The target was glutaredoxin from Caudoviricetes.

Target sequence: MNFTVYSKDGCPYCTQVKRVLDLCNFKYQEYKLDEHFDRFAFYEEFGGNATFPQILLNNKKLGGCTDTVKYLKEHNLLDGSRRHTS

Starting nanobody, numbered sequentially along the chain: QVQLQESGGGLVQAGGSLRLSCTTSGFTSDRYVVSWFRQAPGEEREFVGAIRVSNGFTDYADSVKGRFTISRDNAKNTFYLQMNSLKTEDTAVYYCAAYRLVRGNLGLPERKYYWGQGTQVTVSS

The two are predicted to dock like this:
């Protein structure tokens, strides 16, 4: 299970989604605006109306913070204490 | 093959203006983004701004927004960085760079930029 978080500085929802993933014991790779990608690459990938953050699970686009929490809840993934570590 | 060359760097007093040029060759389409970066001694390279070749849209780092402007000439092989209201903190080697804008995984940390060699800008007080 490989989460990817596209984030920027000064972004409360970016902080929130990372906290949710941490509390659920999910590892994630973070890429930051203007360190790893620019706005043109971001909008080319996610659409011109996209906002931060954007989260992938493996290669599936989950959406933003709210969408990711909803996905985790719907798939019974919010209980990180029961995750298999191997 | 994509090549970029900066020019126009120099010494300027704080509050002054300077225009950098980036001459490009080898773009195979309009699907490129031309970017400006800068690097001060002992610092990591910092994004300054970018222009999307296909539509001319620009984006800027917060530290330069309102002071710096990126433009392109009608021949479409030269890009400019107009730097106004310069501060001593703007002192750096300035680089132009380009990449081809395509859909794909943004998680590629080695996205291939084509880089110029850099031009020194020194802002004195």

All structures and binding effects described here were predicted by computation, and none was measured in the laboratory.

## Positions 99 and 109

With lysine in place of Tyr99 and phenylalanine in place of Pro109, the binder's predicted affinity fell far below that of the starting design. Tyr99, in CDR3, had packed against and hydrogen-bonded to target Asp38, whereas Pro109 had no stable contact. The variant could not be placed reliably on the target, so its new contacts were unknown.

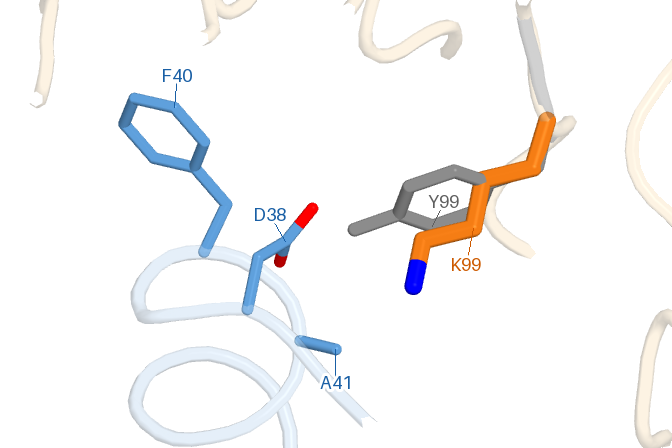
Lysine (orange) in place of Tyr99 (gray), overlaid on the earlier pose, with target Asp38, Phe40 and Ala41 (blue). Each close-up shows one of several predicted models, with close polar atoms joined by dashes; some don't hold up in repeat predictions, and the text doesn't count them.

## Positions 50 and 104

With arginine in place of Ala50 and lysine in place of Gly104, the modelled complex was far less stable. Ala50, in CDR2, had rested against target Phe40, and the Gly104 backbone had hydrogen-bonded to target Glu45. No dependable pose emerged, perhaps because one site or both lacked room for a long, charged side chain.

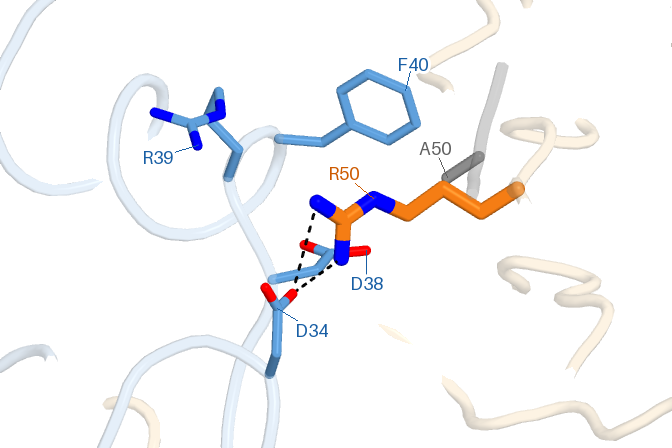
Arginine in place of Ala50, with target Asp34, Asp38, Arg39 and Phe40.

## Positions 33 and 57

Given tyrosine in place of Val33 and methionine in place of Phe57, the nanobody was predicted to bind far worse. Both original residues had packed against target Phe40. Crowding or the loss of an aromatic partner could have contributed, although the new pose was uncertain.

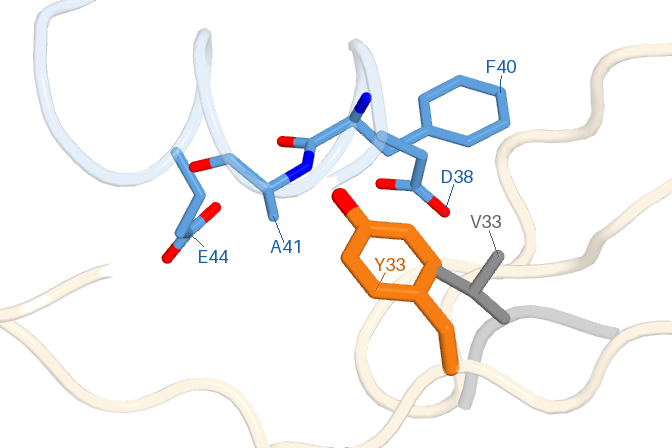
Tyrosine in place of Val33, with target Asp38, Phe40, Ala41 and Glu44.

## Positions 51 and 111

The computed interface with tyrosine in place of Ile51 and tryptophan in place of Arg111 was far worse than that of the starting design. Ile51 had only grazed target Phe40, as had Arg111 the target's His36 to Asp38 loop and Ala41. These light contacts did not explain the loss, and the variant's placement was unresolved.

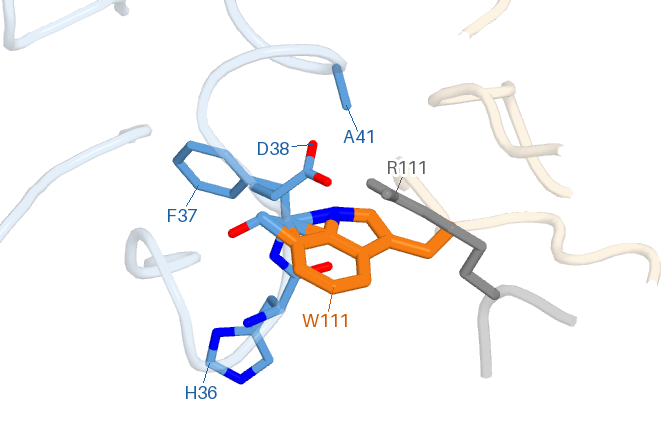
Tryptophan in place of Arg111, with target His36, Phe37, Asp38 and Ala41.

## Positions 52 and 99

A binder carrying asparagine in place of Arg52 and arginine in place of Tyr99 was expected to bind much less strongly. Arg52 had lain against target Phe40 and formed a salt bridge with target Glu44. Arginine at 99 could in principle have paired with target Asp38, but no reliable pose supported this.

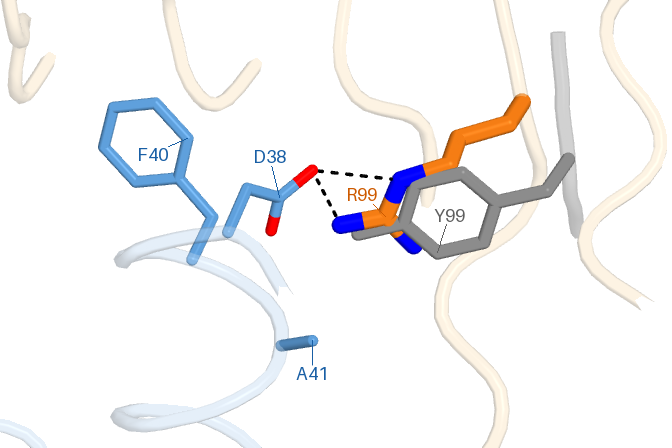
Arginine in place of Tyr99, with target Asp38, Phe40 and Ala41.

## Positions 99 and 105

With arginine in place of Tyr99 and leucine in place of Asn105, predicted binding went down sharply, and the pose was uncertain. Since Asn105 had made no lasting contact, losing the tyrosine against target Asp38 was the likelier cause, though its effect was not isolated.

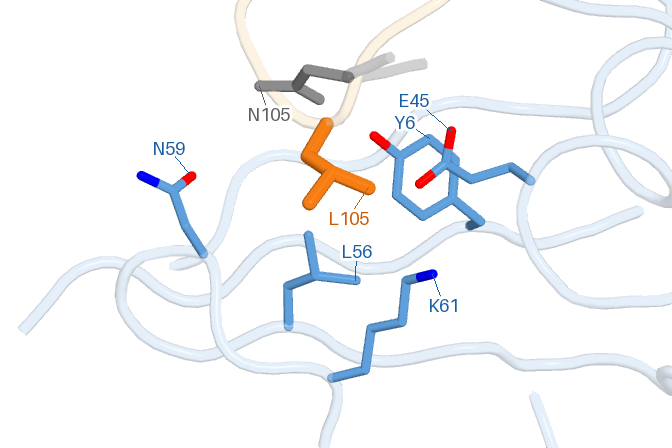
Leucine in place of Asn105, with target Tyr6, Glu45, Leu56, Asn59 and Lys61.

## Positions 58 and 111

In the variant with histidine in place of Thr58 and leucine in place of Arg111, predicted affinity decreased. Thr58 had only brushed target Phe40, and Arg111 the loop around target Phe37. Without a trustworthy new pose, the decline remained unexplained.

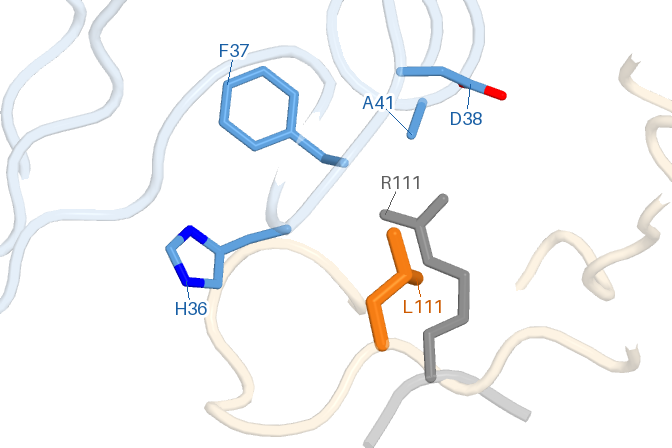
Leucine in place of Arg111, with target His36, Phe37, Asp38 and Ala41.

## Positions 101 and 107

Following the introduction of arginine in place of Leu101 and phenylalanine in place of Gly107, the modelled complex was less stable. Leu101 had packed against target Phe40, Ala41 and Glu44, while Gly107 had scarcely reached target Tyr6 and Tyr31. A charge may have suited the leucine's partly nonpolar site poorly, but the new geometry was undetermined.

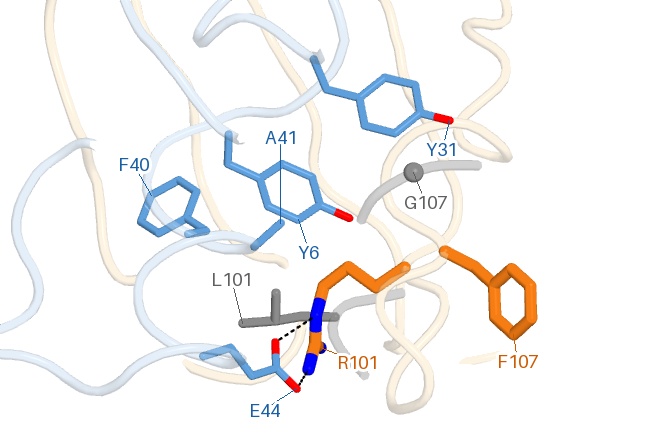
Arginine in place of Leu101 and phenylalanine in place of Gly107, with target Tyr6, Tyr31, Phe40, Ala41 and Glu44.

## Positions 31 and 57

With lysine in place of the binder's Arg31 and tyrosine in place of Phe57, the nanobody was predicted to bind better. Tyr57 preserved the aromatic packing against target Phe40, whereas Lys31 lost the arginine's salt bridge to target Glu44. The contacts did not explain the gain. This variant became the best design so far.

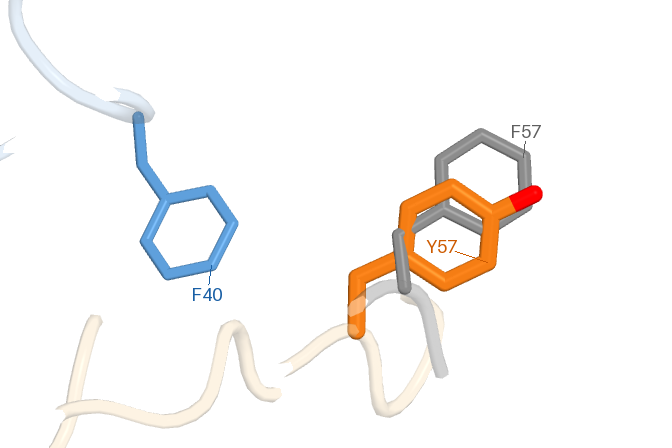
Tyrosine in place of Phe57, with target Phe40.

## Positions 105 and 107

The computed interface with tyrosine in place of Asn105 and methionine in place of Gly107 surpassed that of the best design so far. Tyr105 lightly touched target Ala41 and Glu45, and Met107 packed against target Glu45 and Leu56. This added CDR3 surface may have outweighed the lost packing of binder Arg103 against target Glu44. Both substitutions were kept.

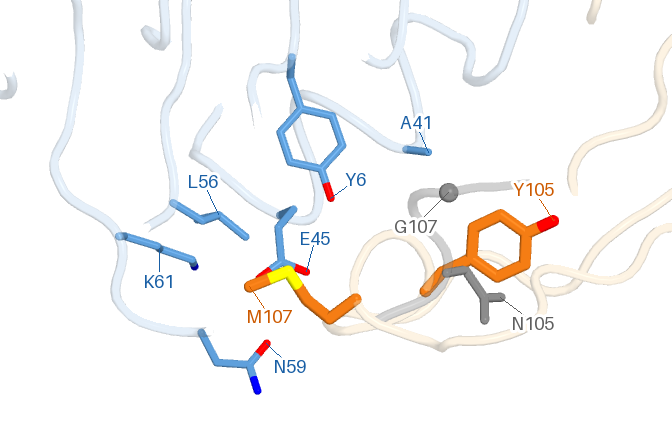
Methionine in place of Gly107 and tyrosine in place of Asn105, the old binder overlaid on the new pose, with target residues including Ala41, Glu45 and Leu56.

## Positions 51 and 52

A binder with leucine in place of Ile51 and alanine in place of Arg52 was expected to bind less strongly. Both positions still met target Phe40, position 51 only marginally, but the pose shifted. Binder Lys31 and Ser54 gained contacts with target Glu44, while binder Phe47 and Asp59 stopped packing against target Asp34 and Arg39, respectively, apparently an unfavorable exchange.

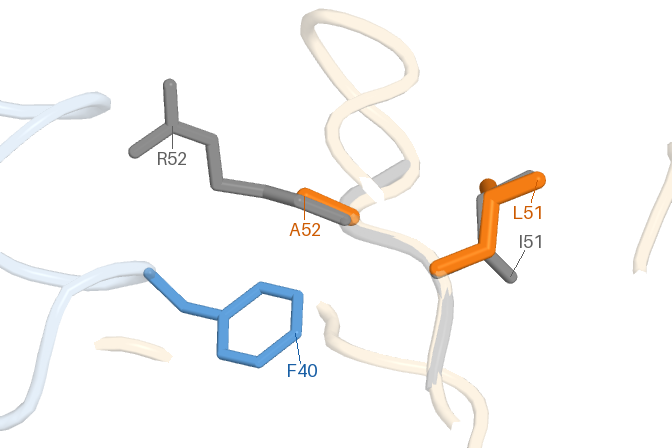
Alanine in place of Arg52 and leucine in place of Ile51, the old binder overlaid on the new pose, with target Phe40.

## Positions 30 and 51

With asparagine in place of Asp30 and leucine in place of Ile51, predicted binding went up, and both were carried forward. Position 30 still had no stable contact and Leu51 only grazed target Phe40, but binder Arg111 now packed against target Tyr31. Removing a negative charge may have helped against this acidic site. The result also suggested that alanine at 52 had caused the preceding loss.

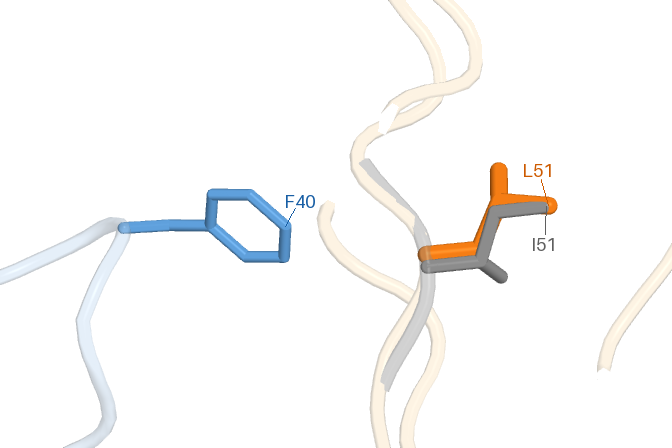
Leucine in place of Ile51, with target Phe40.

## Positions 52 and 109

With alanine in place of Arg52 and glutamate in place of Pro109, predicted affinity decreased greatly relative to the best design so far. Ala52 retained contact with target Phe40 but lost the salt bridge to target Glu44, and Glu109 found no steady partner. The pose shifted again, with binder Lys31 taking over the bridge while binder Phe47 and Asp59 lost packing. Arg52 therefore seemed to help orient the nanobody.

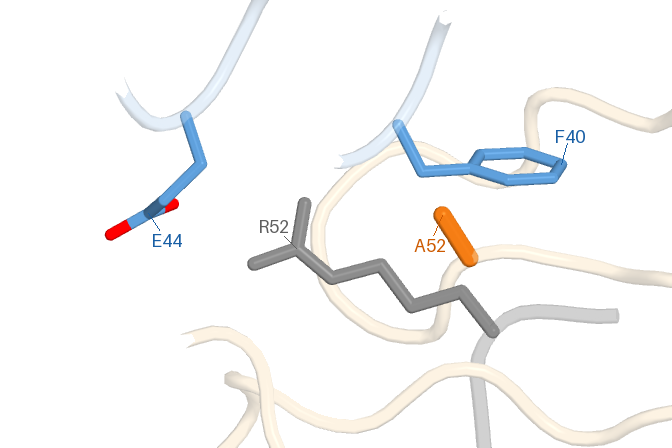
Alanine in place of Arg52, with target Phe40 and Glu44.

## Positions 51 and 107

With isoleucine in place of Leu51 and proline in place of Met107, the modelled complex was more stable, and both were retained. Position 107 exchanged target Glu45, Leu56 and Asn59 for target Tyr31. Binder Tyr99 and Leu108 gained hydrogen bonds to the target backbone at Ala41 and His36, respectively, although binder Leu106 and Arg111 lost some contacts. Proline's rigidity may have favored this arrangement of CDR3.

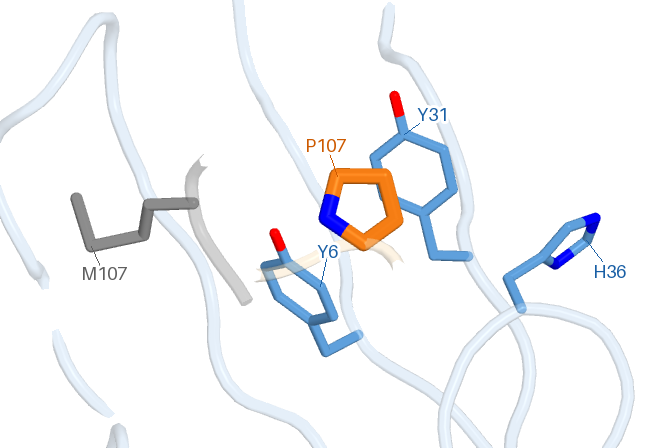
Proline in place of Met107, the old binder overlaid on the new pose, with target Tyr6, Tyr31 and His36.

## Positions 99 and 103

Given asparagine in place of Tyr99 and serine in place of Arg103, the nanobody was predicted to bind far worse, with no well-defined pose. Tyr99 had packed against and hydrogen-bonded to both target Asp38 and Ala41. Arg103 had merely lain near the like-charged target Lys61, so suspicion again fell on losing the tyrosine.

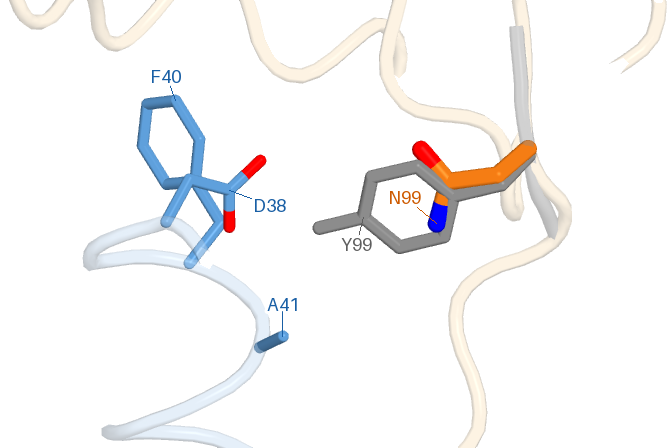
Asparagine in place of Tyr99, overlaid on the earlier pose, with target Asp38, Phe40 and Ala41.

## Positions 101 and 105

The computed interface with valine in place of Leu101 and glycine in place of Tyr105 was far worse, and its geometry was uncertain. Valine may have been too short to span target Phe40, Ala41 and Glu44. Tyr105 had only brushed target Glu45, but glycine could also have loosened the loop.

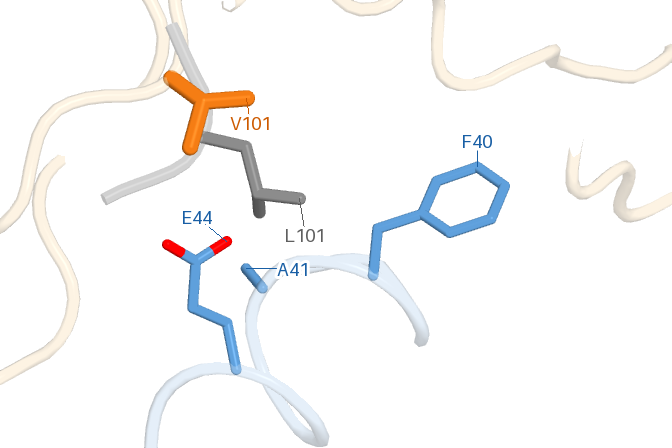
Valine in place of Leu101, with target Phe40, Ala41 and Glu44.

## Positions 35 and 102

A binder with arginine in place of Ser35 and tyrosine in place of Val102 was expected to bind much less strongly. Arg35 turned a faint contact with target Asp38 into packing and a salt bridge, but binder Phe47 lost its packing there. Position 102 still only skimmed target Glu44. The new ion pair may not have repaid the cost of accommodating arginine.

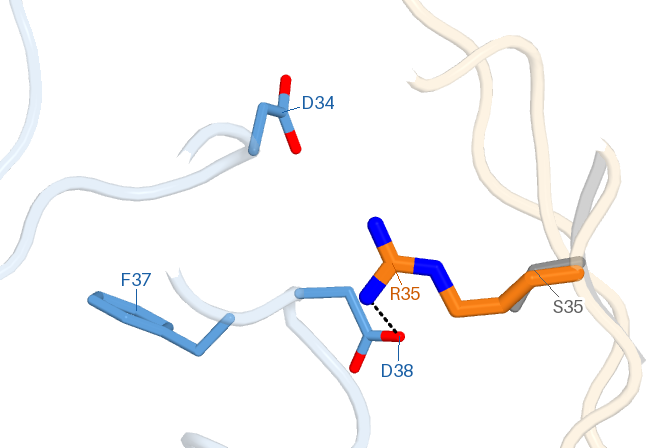
Arginine in place of Ser35, with target Asp34, Phe37 and Asp38.

## Positions 101 and 107 revisited

With valine in place of Leu101 and glycine in place of Pro107, predicted binding dropped steeply, and no credible pose was found. Reduced reach toward target Phe40, loss of the proline against target Tyr31, or greater loop flexibility could each have contributed.

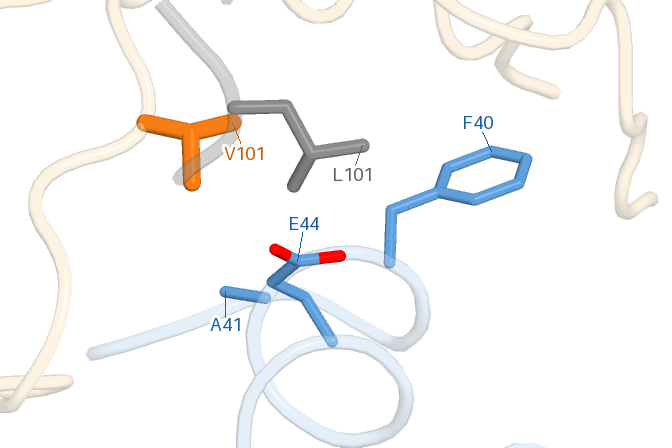
Valine in place of Leu101, with target Phe40, Ala41 and Glu44.

## The resulting design

The best design overall carried asparagine in place of Asp30, lysine in place of Arg31, tyrosine in place of both Phe57 and Asn105, and proline in place of Gly107. It was predicted to bind far better than the starting nanobody, through a confidently modelled interface.

Final sequence: QVQLQESGGGLVQAGGSLRLSCTTSGFTSNKYVVSWFRQAPGEEREFVGAIRVSNGYTDYADSVKGRFTISRDNAKNTFYLQMNSLKTEDTAVYYCAAYRLVRGYLPLPERKYYWGQGTQVTVSS

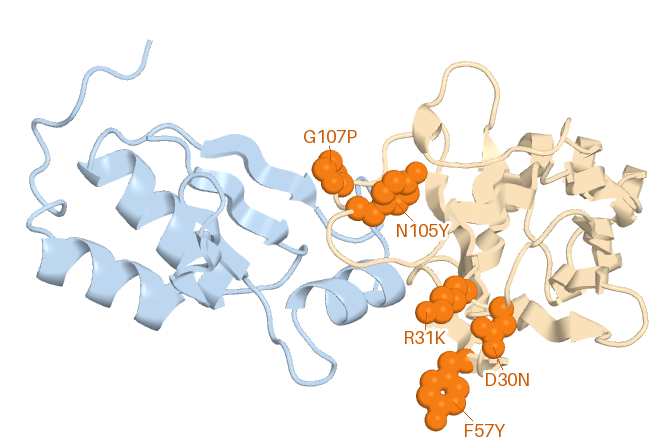
The final complex, with the target pale blue, the binder pale orange and side chains that differ from the start as orange spheres.

The predictions favored a binder that surrounded target Phe40 with small side chains at 33 and 50, an aromatic ring at 57 and leucine at 101. Around this core, binder Arg52 and Asp59 paired with target Glu44 and Arg39, respectively, and framework Phe47 lay against target Asp34 and Asp38. In CDR3, they favored tyrosine at 99 for target Asp38 and Ala41, glycine at 104 for target Glu45, and a nonpolar stretch of Leu106, Pro107 and Leu108 against target Tyr6, Tyr31 and Phe37.

They disfavored replacing binder Tyr99, Leu101 or Arg52, and placing bulky residues at 33, 35, 50 or 104, even when a positive charge appeared to complement the acidic surface. Because the substitutions came in pairs, these preferences for individual positions remained inferences.